# Designing a minibinder against thioredoxin-dependent peroxiredoxin

The target was thioredoxin-dependent peroxiredoxin: MSDILQPGQNAPSFSAPNQNGETVSLSDFEGKWLVIYFYPKDDTPGCTTEAKDFSAYVDDFSKLGASIIGVSTDSQKSHCKFIDKHNLTITLLSDPEHQVADAFSVWRLKKFMGKEYMGIERSTFIVSPDQKIAYTWTKVKTKDHAQTVLTRLQALVNQ

The starting binder was: DDEFEEYLKEVLKRVKELVEKDKIEELIDLFEEGFDYFYEVGAYKELKKLMKKYKEVRKELKSR

Computed backbone of the complex, before any changes:
């Protein structure tokens, strides 16, 4: 398994469909800040909190020149249901083969009560307009996370 | 399969222990990790049962 991406490294290229089947790629964000976060599964309590909190801050992120996207192994259909159920306002990418997660090194060996399995390690990256990693969180706890990311982005933008 | 059902029973036993010991942070972590596990291994029936248990426990804790 690769080490987690560090600030200063080039952001990995990615390409995946959003909830509407439209392809979203790293290159779509040239010249803009990008917050890309990885979560295990639609509509579990923790993932719902995270998505709703990011959605609540969408306008604040936009004022700083940033887009927000979430990535999980769920299908487009699952993402549509998740968005509709909770009135989410962020873009969700479908990564059922965990290719985007692999590129960001967040598809990891996890343990649960003595059982090992592969899955997404909840992580968030800020990508700068020149498409480098600007900040990284791993093993994220969802409480106040979106606010923490916004505060960090503000600091990065003010540099 | 019966293997996942038996494992869910082990998880629920641990849930009971953490509730009795009032270890709220560990309890939340256990549920979230359990959700991830049962989803990734394809144990969707067990996932649904665990999510239902989470709601019951959350309601119980709010009433304390």
């Amino acid at each position: 398994m690769s080490d987690i991406l560090q600030p200063g490294q080039n952001a990995p290229s990615f390409s995946a469909p959003n909830q509407n089947g439209e392809t979203v790629s790293l290159s779509d964000f040239e010249g803009k800040w990008l917050v890309i976060y990885f979560y295990p599964k639609d509509d579990t309590p923790g993932c719902t909190t995270e998505a709703k909190d990011f959605s609540a801050y969408v306008d604040d992120f936009s004022k700083l020149g940033a887009s927000i996207i979430g990535v999980s192994t769920d299908s487009q259909k699952s993402h549509c249901k998740f968005i509709d159920k909770h009135n989410l306002t962020i873009t969700l990418l479908s990564d059922p083969e965990h290719q985007v997660a692999d590129a960001f090194s967040v598809w990891r060996l996890k343990k649960f009560m003595g059982k090992e399995y592969m899955g997404i390690e909840r992580s968030t990256f800020i990508v700068s307009p020149d498409q480098k990693i600007a900040y990284t969180w791993t093993k994220v706890k969802t409480k106040d996370h979106a606010q923490t990311v916004l505060t960090r982005l503000q600091a990065l933008v003010n540099q | 399969d019966d293997e996942f059902e038996e494992y869910l029973k082990e998880v629920l036993k641990r849930v009971k222990e953490l509730v009795e010991k009032d270890k709220i942070e560990e309890l939340i972590d256990l549920f979230e990790e359990g959700f991830d596990y049962f989803y990734e291994v394809g144990a969707y029936k067990e996932l649904k049962k665990l999510m239902k248990k989470y709601k019951e426990v959350r309601k119980e804790l709010k009433s304390r």

All structures and outcomes here were computed, so statements about binding reflect the predicted quality of the interface and were never checked by experiment.

## Helices 1 and 2 along the target surface

The first variant combined E10→I and V11→A in binder helix 1, and predicted affinity fell. I10 made firmer contact with target M113 than the glutamate had, but A11 reached only target F112, where valine had covered both. Binder Y7 also lost its hydrogen bonds to the backbone of those residues. Either mutation could have been responsible, and the starting design remained the running best.

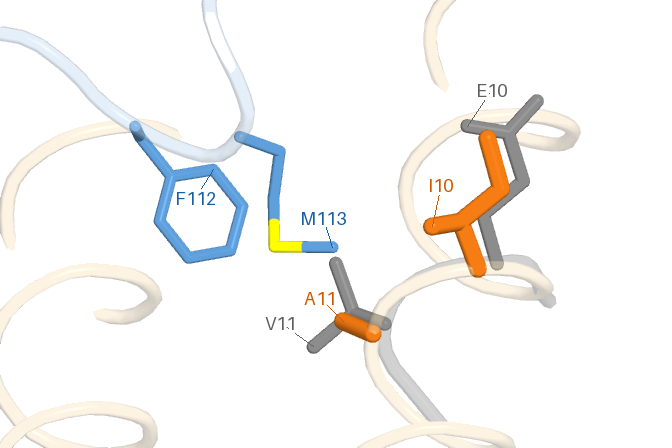
V11→A and E10→I beside target F112 and M113, with old side chains in gray, new ones in orange and target residues in blue. Only one of the repeated predictions is pictured each time, with dashes for its possible hydrogen bonds; the description keeps to bonds found in a majority of the models.

L30→R with Y39→I, both in helix 2, came out far behind in the prediction. Leucine had rested against target F112 and M113, whereas the charged arginine only grazed F112. I39 still touched target K41 but had no hydroxyl to hydrogen-bond with target T73. Binder F35 and L47 also lost contact with target T44 and K41, respectively, so the damage may have come from either site.

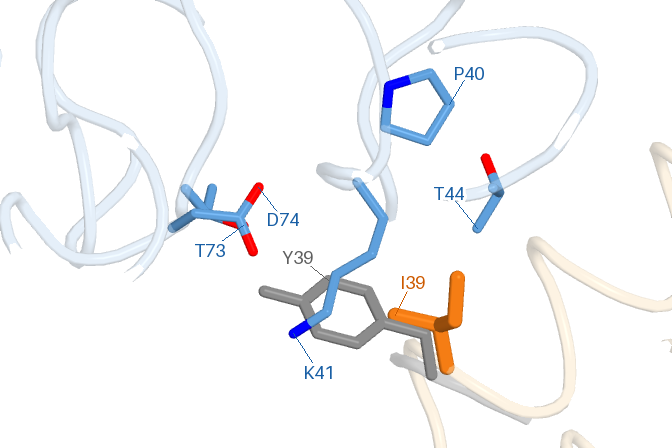
Y39→I shown with target P40, K41, T44, T73 and D74.

Y7→N plus L30→V scored level with the running best and was not kept. N7 stayed against target K115 but gave up the tyrosine's contacts with F112 and M113, and V30 only brushed F112. Binder M51 gained contact with target P45. Neither original side chain seemed essential, which suggested that the previous loss involved arginine's charge or size, or the mutation at 39.

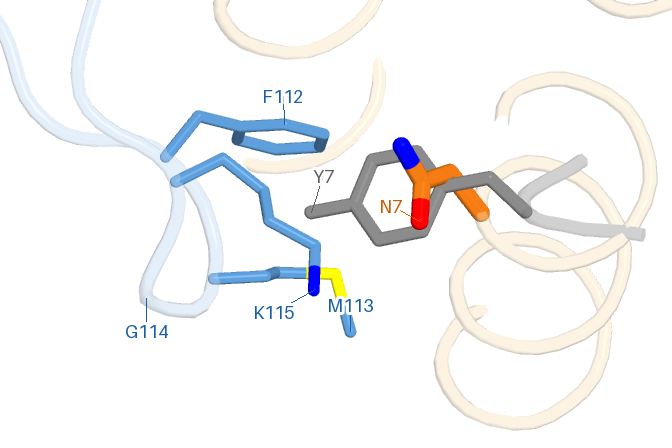
Y7→N alongside target F112, M113, G114 and K115.

For D36→S with Y39→D, the predicted effect was negative. S36 traded a salt bridge to target K110 and contact with P40 for hydrogen bonds to K110 and Y117. D39 formed a salt bridge with target K41 but lost the bond to T73. Binder E32 also paired with target R122. The new charge pairs apparently did not repay what was lost.

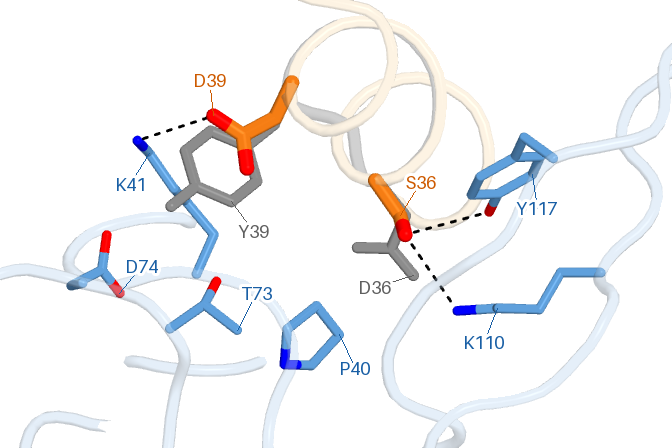
D36→S and Y39→D among target P40, K41, T73, D74, K110 and Y117.

E40→M, alone in helix 2, left predicted affinity about unchanged and was dropped. Methionine lay against target W107 and Y117 as glutamate had, though it no longer reached G119. Since the glutamate had made no salt bridge, its length may have mattered more than its charge.

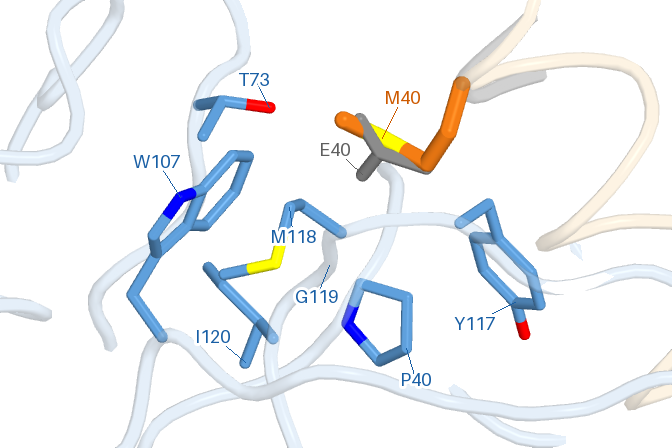
E40→M near target W107, Y117, G119 and their neighbors.

## The helix contacts around target F112, K115 and Y117

E3→I, near the start of helix 1, came out ahead in the prediction and became the running best. Neither side chain touched the target consistently in this comparison. Binder E10 gained a salt bridge to target K115, while binder Y7 lost its hold on F112 and M113. A shift in how helix 1 sat was plausible, but the contacts did not clearly explain the gain.

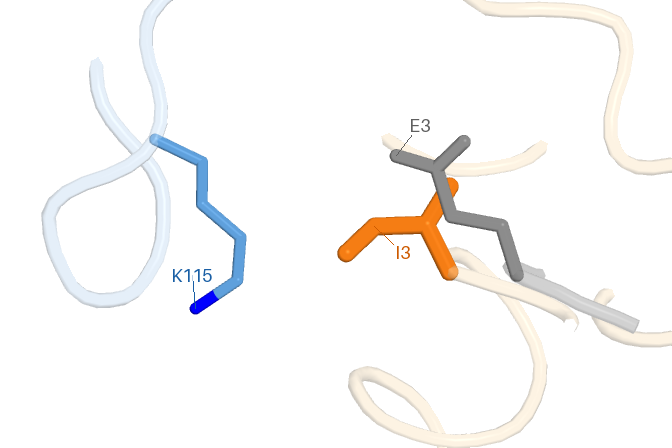
E3→I shown with target K115.

Y37→H in helix 2 was inferior to the new running best by the score. Tyrosine had spanned target F112, K115 and Y117, and histidine kept the two aromatic partners but lost K115. With no other mutation involved, the smaller, more polar ring probably covered this patch less well.

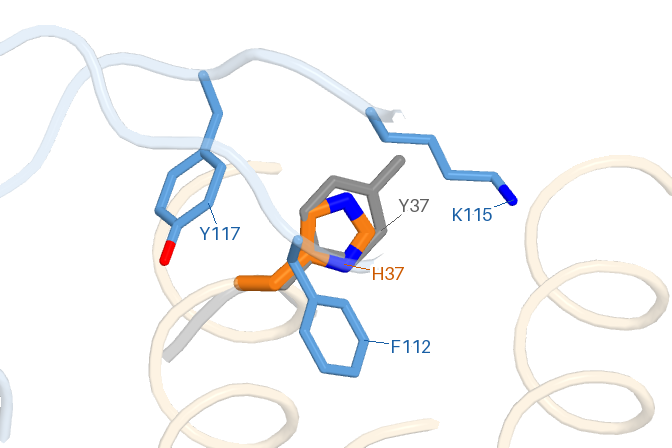
Y37→H facing target F112, K115 and Y117.

Predicted affinity fell steeply with E32→N and Y37→M. N32 preserved the hydrogen bond to the backbone of target G46, and M37 touched the same target residues as tyrosine. Elsewhere, binder E10 lost its salt bridge to K115 and binder E40 left W107. The contacts at the mutated sites did not account for so large a drop, though removing a negative charge or an aromatic ring could have mattered.

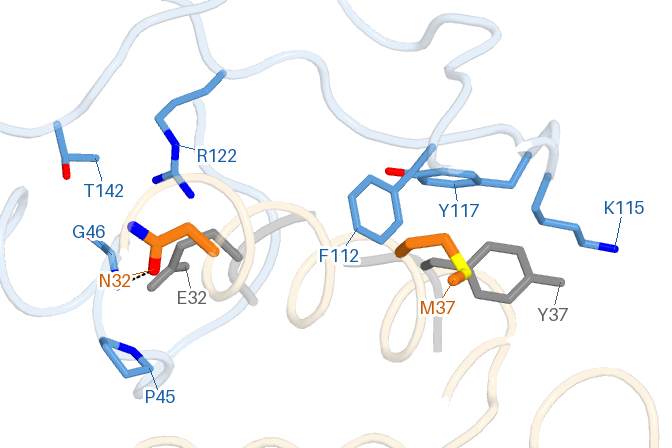
Y37→M and E32→N with target P45, G46, F112, K115, Y117 and R122.

Y7→V together with D36→S scored above the running best, and both mutations were carried forward. Tyrosine had by then been touching only target K115, whereas the compact, nonpolar valine also met F112 and M113. S36 stayed against target P40 without the salt bridge to K110, and binder E32 drew closer to target T44, P45 and G46. Neither mutation could claim the gain alone, but the serine's return made Y39→D the likelier culprit in their earlier pairing.

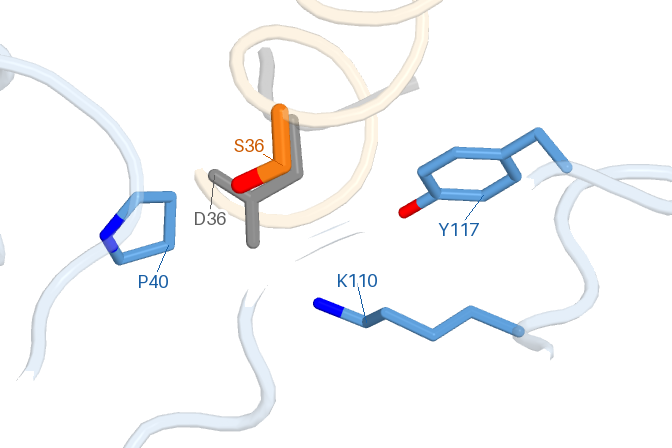
D36→S next to target P40, K110 and Y117.

## Helices 2 and 3, from target P45 to W107

The predicted effect of E32→N with E40→L was strongly negative. Binder E32 had been hydrogen-bonding to target T44 and G46, lying against P45 and forming a salt bridge with R122. The shorter, neutral asparagine kept only the bond to G46. Leucine at 40 retained target Y117 but missed W107 and G119. Both variants containing N32 had now fared very poorly, although each carried a second mutation.

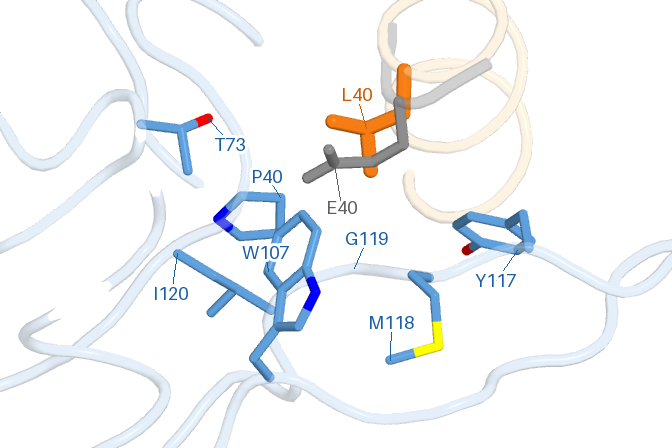
E40→L near target W107, Y117, G119 and surrounding residues.

Y54→R in helix 3 made no real difference to the score and was left out. Arginine leaned against target P45 just as tyrosine had, presumably using the hydrocarbon part of its side chain. This contact did not appear to need a ring.

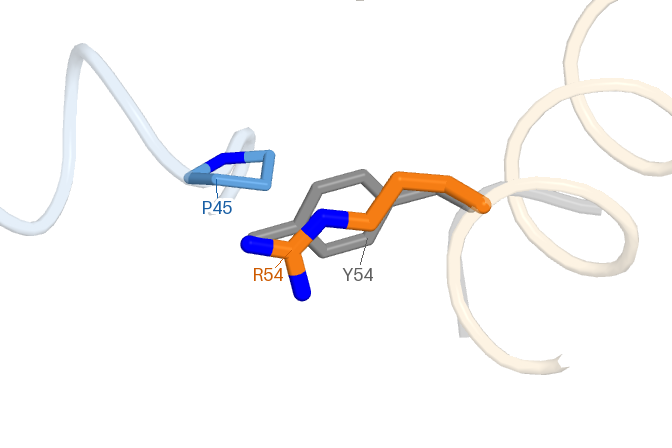
Y54→R beside target P45.

E33→Q plus Y37→F finished even with the running best in the prediction, so neither was adopted. Q33 still met target F112, and F37 kept the tyrosine's contacts with F112, K115 and Y117. Binder D29 lost its salt bridge to target K141 at no evident net cost. Set against histidine and methionine, phenylalanine suggested that position 37 needed a six-membered aromatic ring but could spare the hydroxyl.

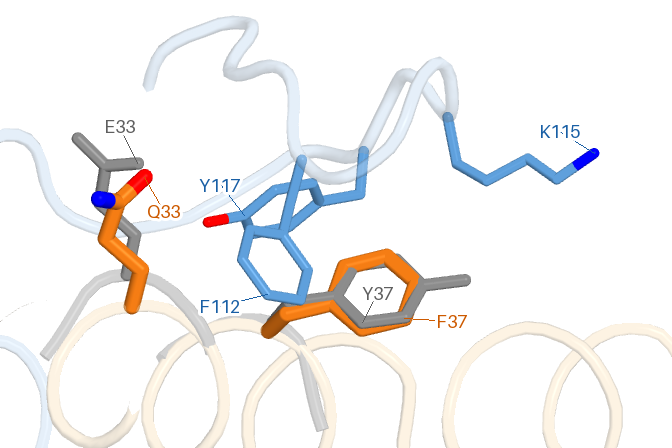
Y37→F and E33→Q against target F112, K115 and Y117.

E40→M, tried on the updated running best, again left predicted affinity about where it was and was not retained. Methionine now matched glutamate's contacts with target W107, Y117 and G119 and added P40 and I120. Binder Y39 lost its bond to the backbone of target T73. The broader footprint brought no net benefit.

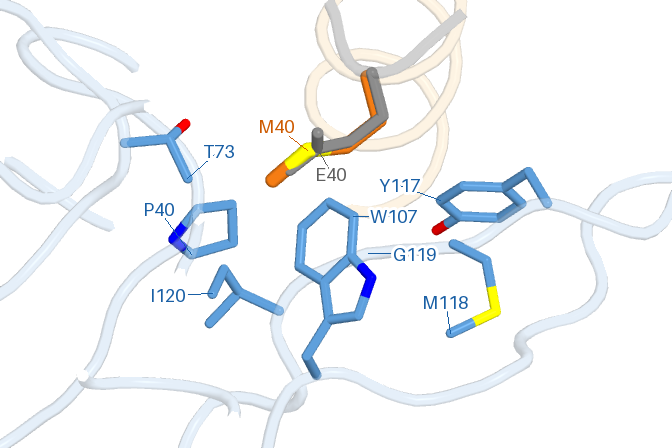
E40→M with target P40, W107, Y117, G119 and I120.

V7→E with S36→L scored below the running best. E7 kept target K115 but left the nonpolar F112 and M113. L36 touched target P40, as serine had, while binder Y39 lost its hydrogen bonds to T73 and binder D29 its salt bridge to K141. The bulkier leucine may have displaced helix 2, or the charge at 7 may have suited its surroundings poorly.

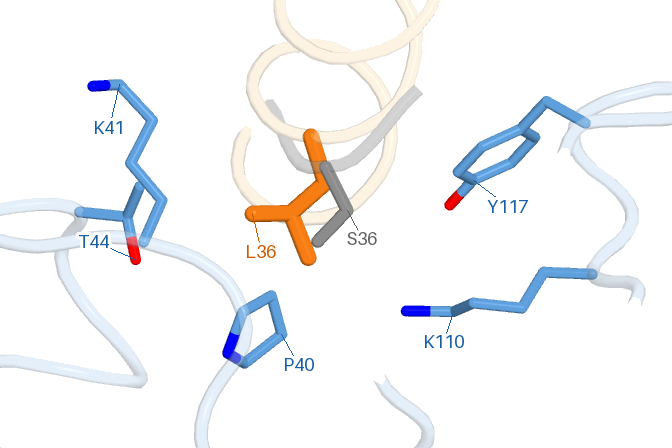
S36→L amid target P40, K41, T44, K110 and Y117.

Y39→N and E40→D came out behind in the prediction. N39 hydrogen-bonded to target K41 and the backbone of P40 but no longer reached T73. D40 kept glutamate's charge yet touched only target Y117, losing W107 and G119 as leucine had. Both side chains had been shortened, so lost reach was a reasonable explanation at either position.

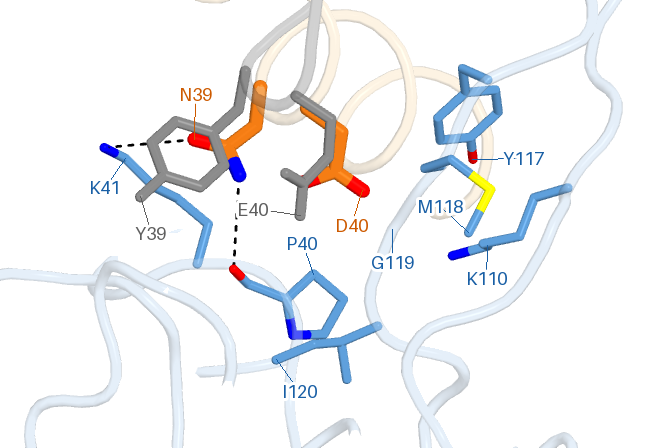
E40→D and Y39→N with target P40, K41, K110, Y117 and G119.

## Helix contacts with target M113 and the P40 to P45 stretch

Predicted affinity rose with V11→A in helix 1 and L47→F in helix 3, and this variant became the running best. This time A11 kept contact with both target F112 and M113. The larger F47 held on to target K41 and also reached T44, while binder S36 gained hydrogen bonds to K110 and Y117. Alanine had accompanied a loss earlier, so its effect probably depended on the other mutations present, and the credit could not be divided.

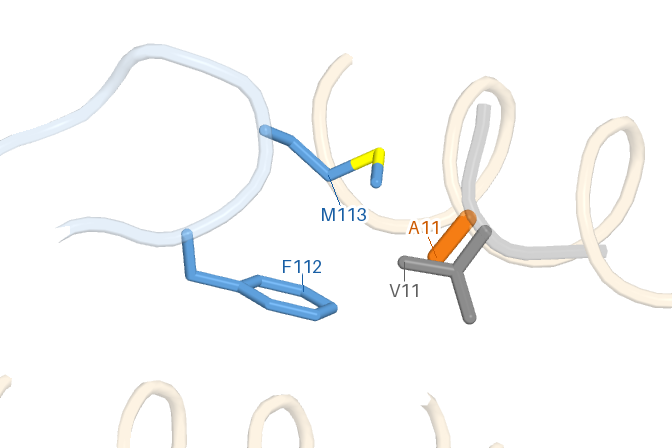
V11→A beside target F112 and M113.

A11→Y by itself was far inferior by the score. Tyrosine touched target F112 but lost M113. Binder I3 came away from target K115, L30 from F112 and Y39 from T73. Such scattered losses suggested that the ring was too large for a site that had accepted alanine and valine, and had pushed the binder out of register.

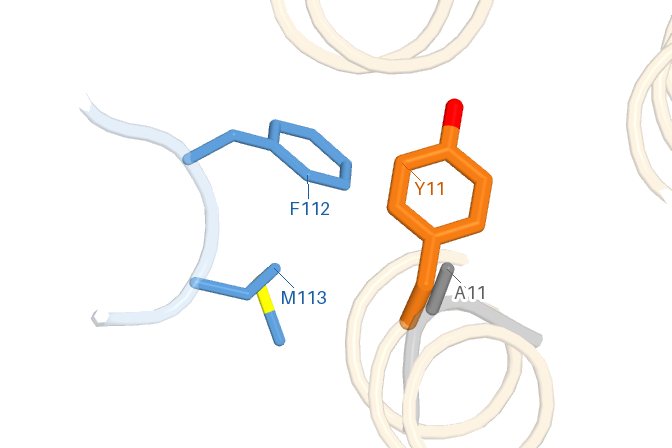
A11→Y against target F112 and M113.

S36→K with Y54→I scored far below the running best. The binder could no longer be placed reliably on the target, so no new contacts could be read. Serine had hydrogen-bonded to target K110 and Y117, and a long, positive lysine there might have crowded the site and repelled K110. Isoleucine replacing the tyrosine beside target P45 could also have contributed.

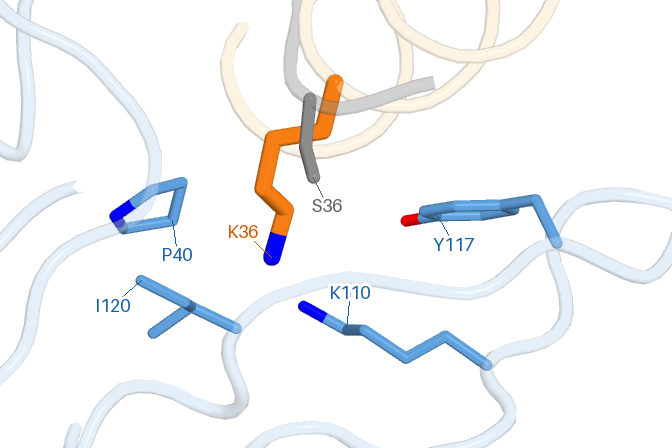
S36→K shown with target P40, K110, Y117 and I120.

## The whole interface

The best design overall carried E3→I, Y7→V, V11→A, D36→S and L47→F. It scored far above the starting binder, and its interface was predicted with confidence.

Its sequence was: DDIFEEVLKEALKRVKELVEKDKIEELIDLFEEGFSYFYEVGAYKEFKKLMKKYKEVRKELKSR

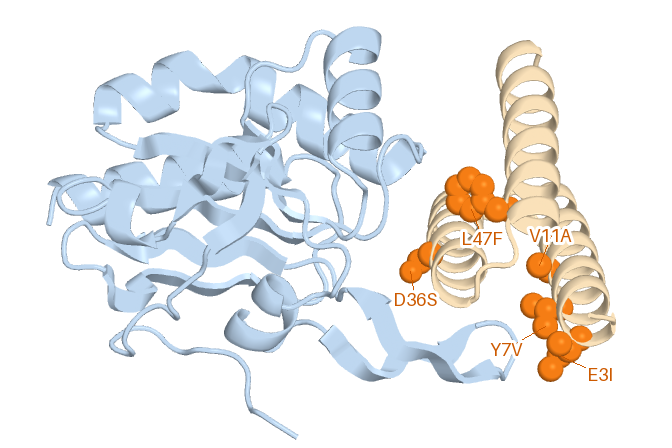
The final complex, with the target in pale blue, the binder in pale orange and side chains that differ from the start as orange spheres.

Around target F112, M113 and K115, the predictions favored compact nonpolar side chains at binder positions 7 and 11, with tyrosine or phenylalanine at 37 extending the contact to Y117. Isoleucine was preferred to glutamate at 3 and lay against K115 in the final model. Tyrosine at 11 and histidine at 37 were the clearest things to avoid, since each lowered the score on its own.

Along helix 2, the predictions favored glutamate at 32 for target T44, G46 and R122, a small serine at 36 by K110 and Y117, and tyrosine at 39 to span K41 and T73. Position 40 did best with a long, unbranched glutamate or methionine that reached W107. In helix 3, phenylalanine at 47 covered target K41 and T44, and position 54 accepted tyrosine or arginine against P45.

On the weaker evidence of paired mutations, the predictions argued against arginine at 30, asparagine at 32, leucine or lysine at 36, any of the smaller residues tried at 39, and leucine or aspartate at 40.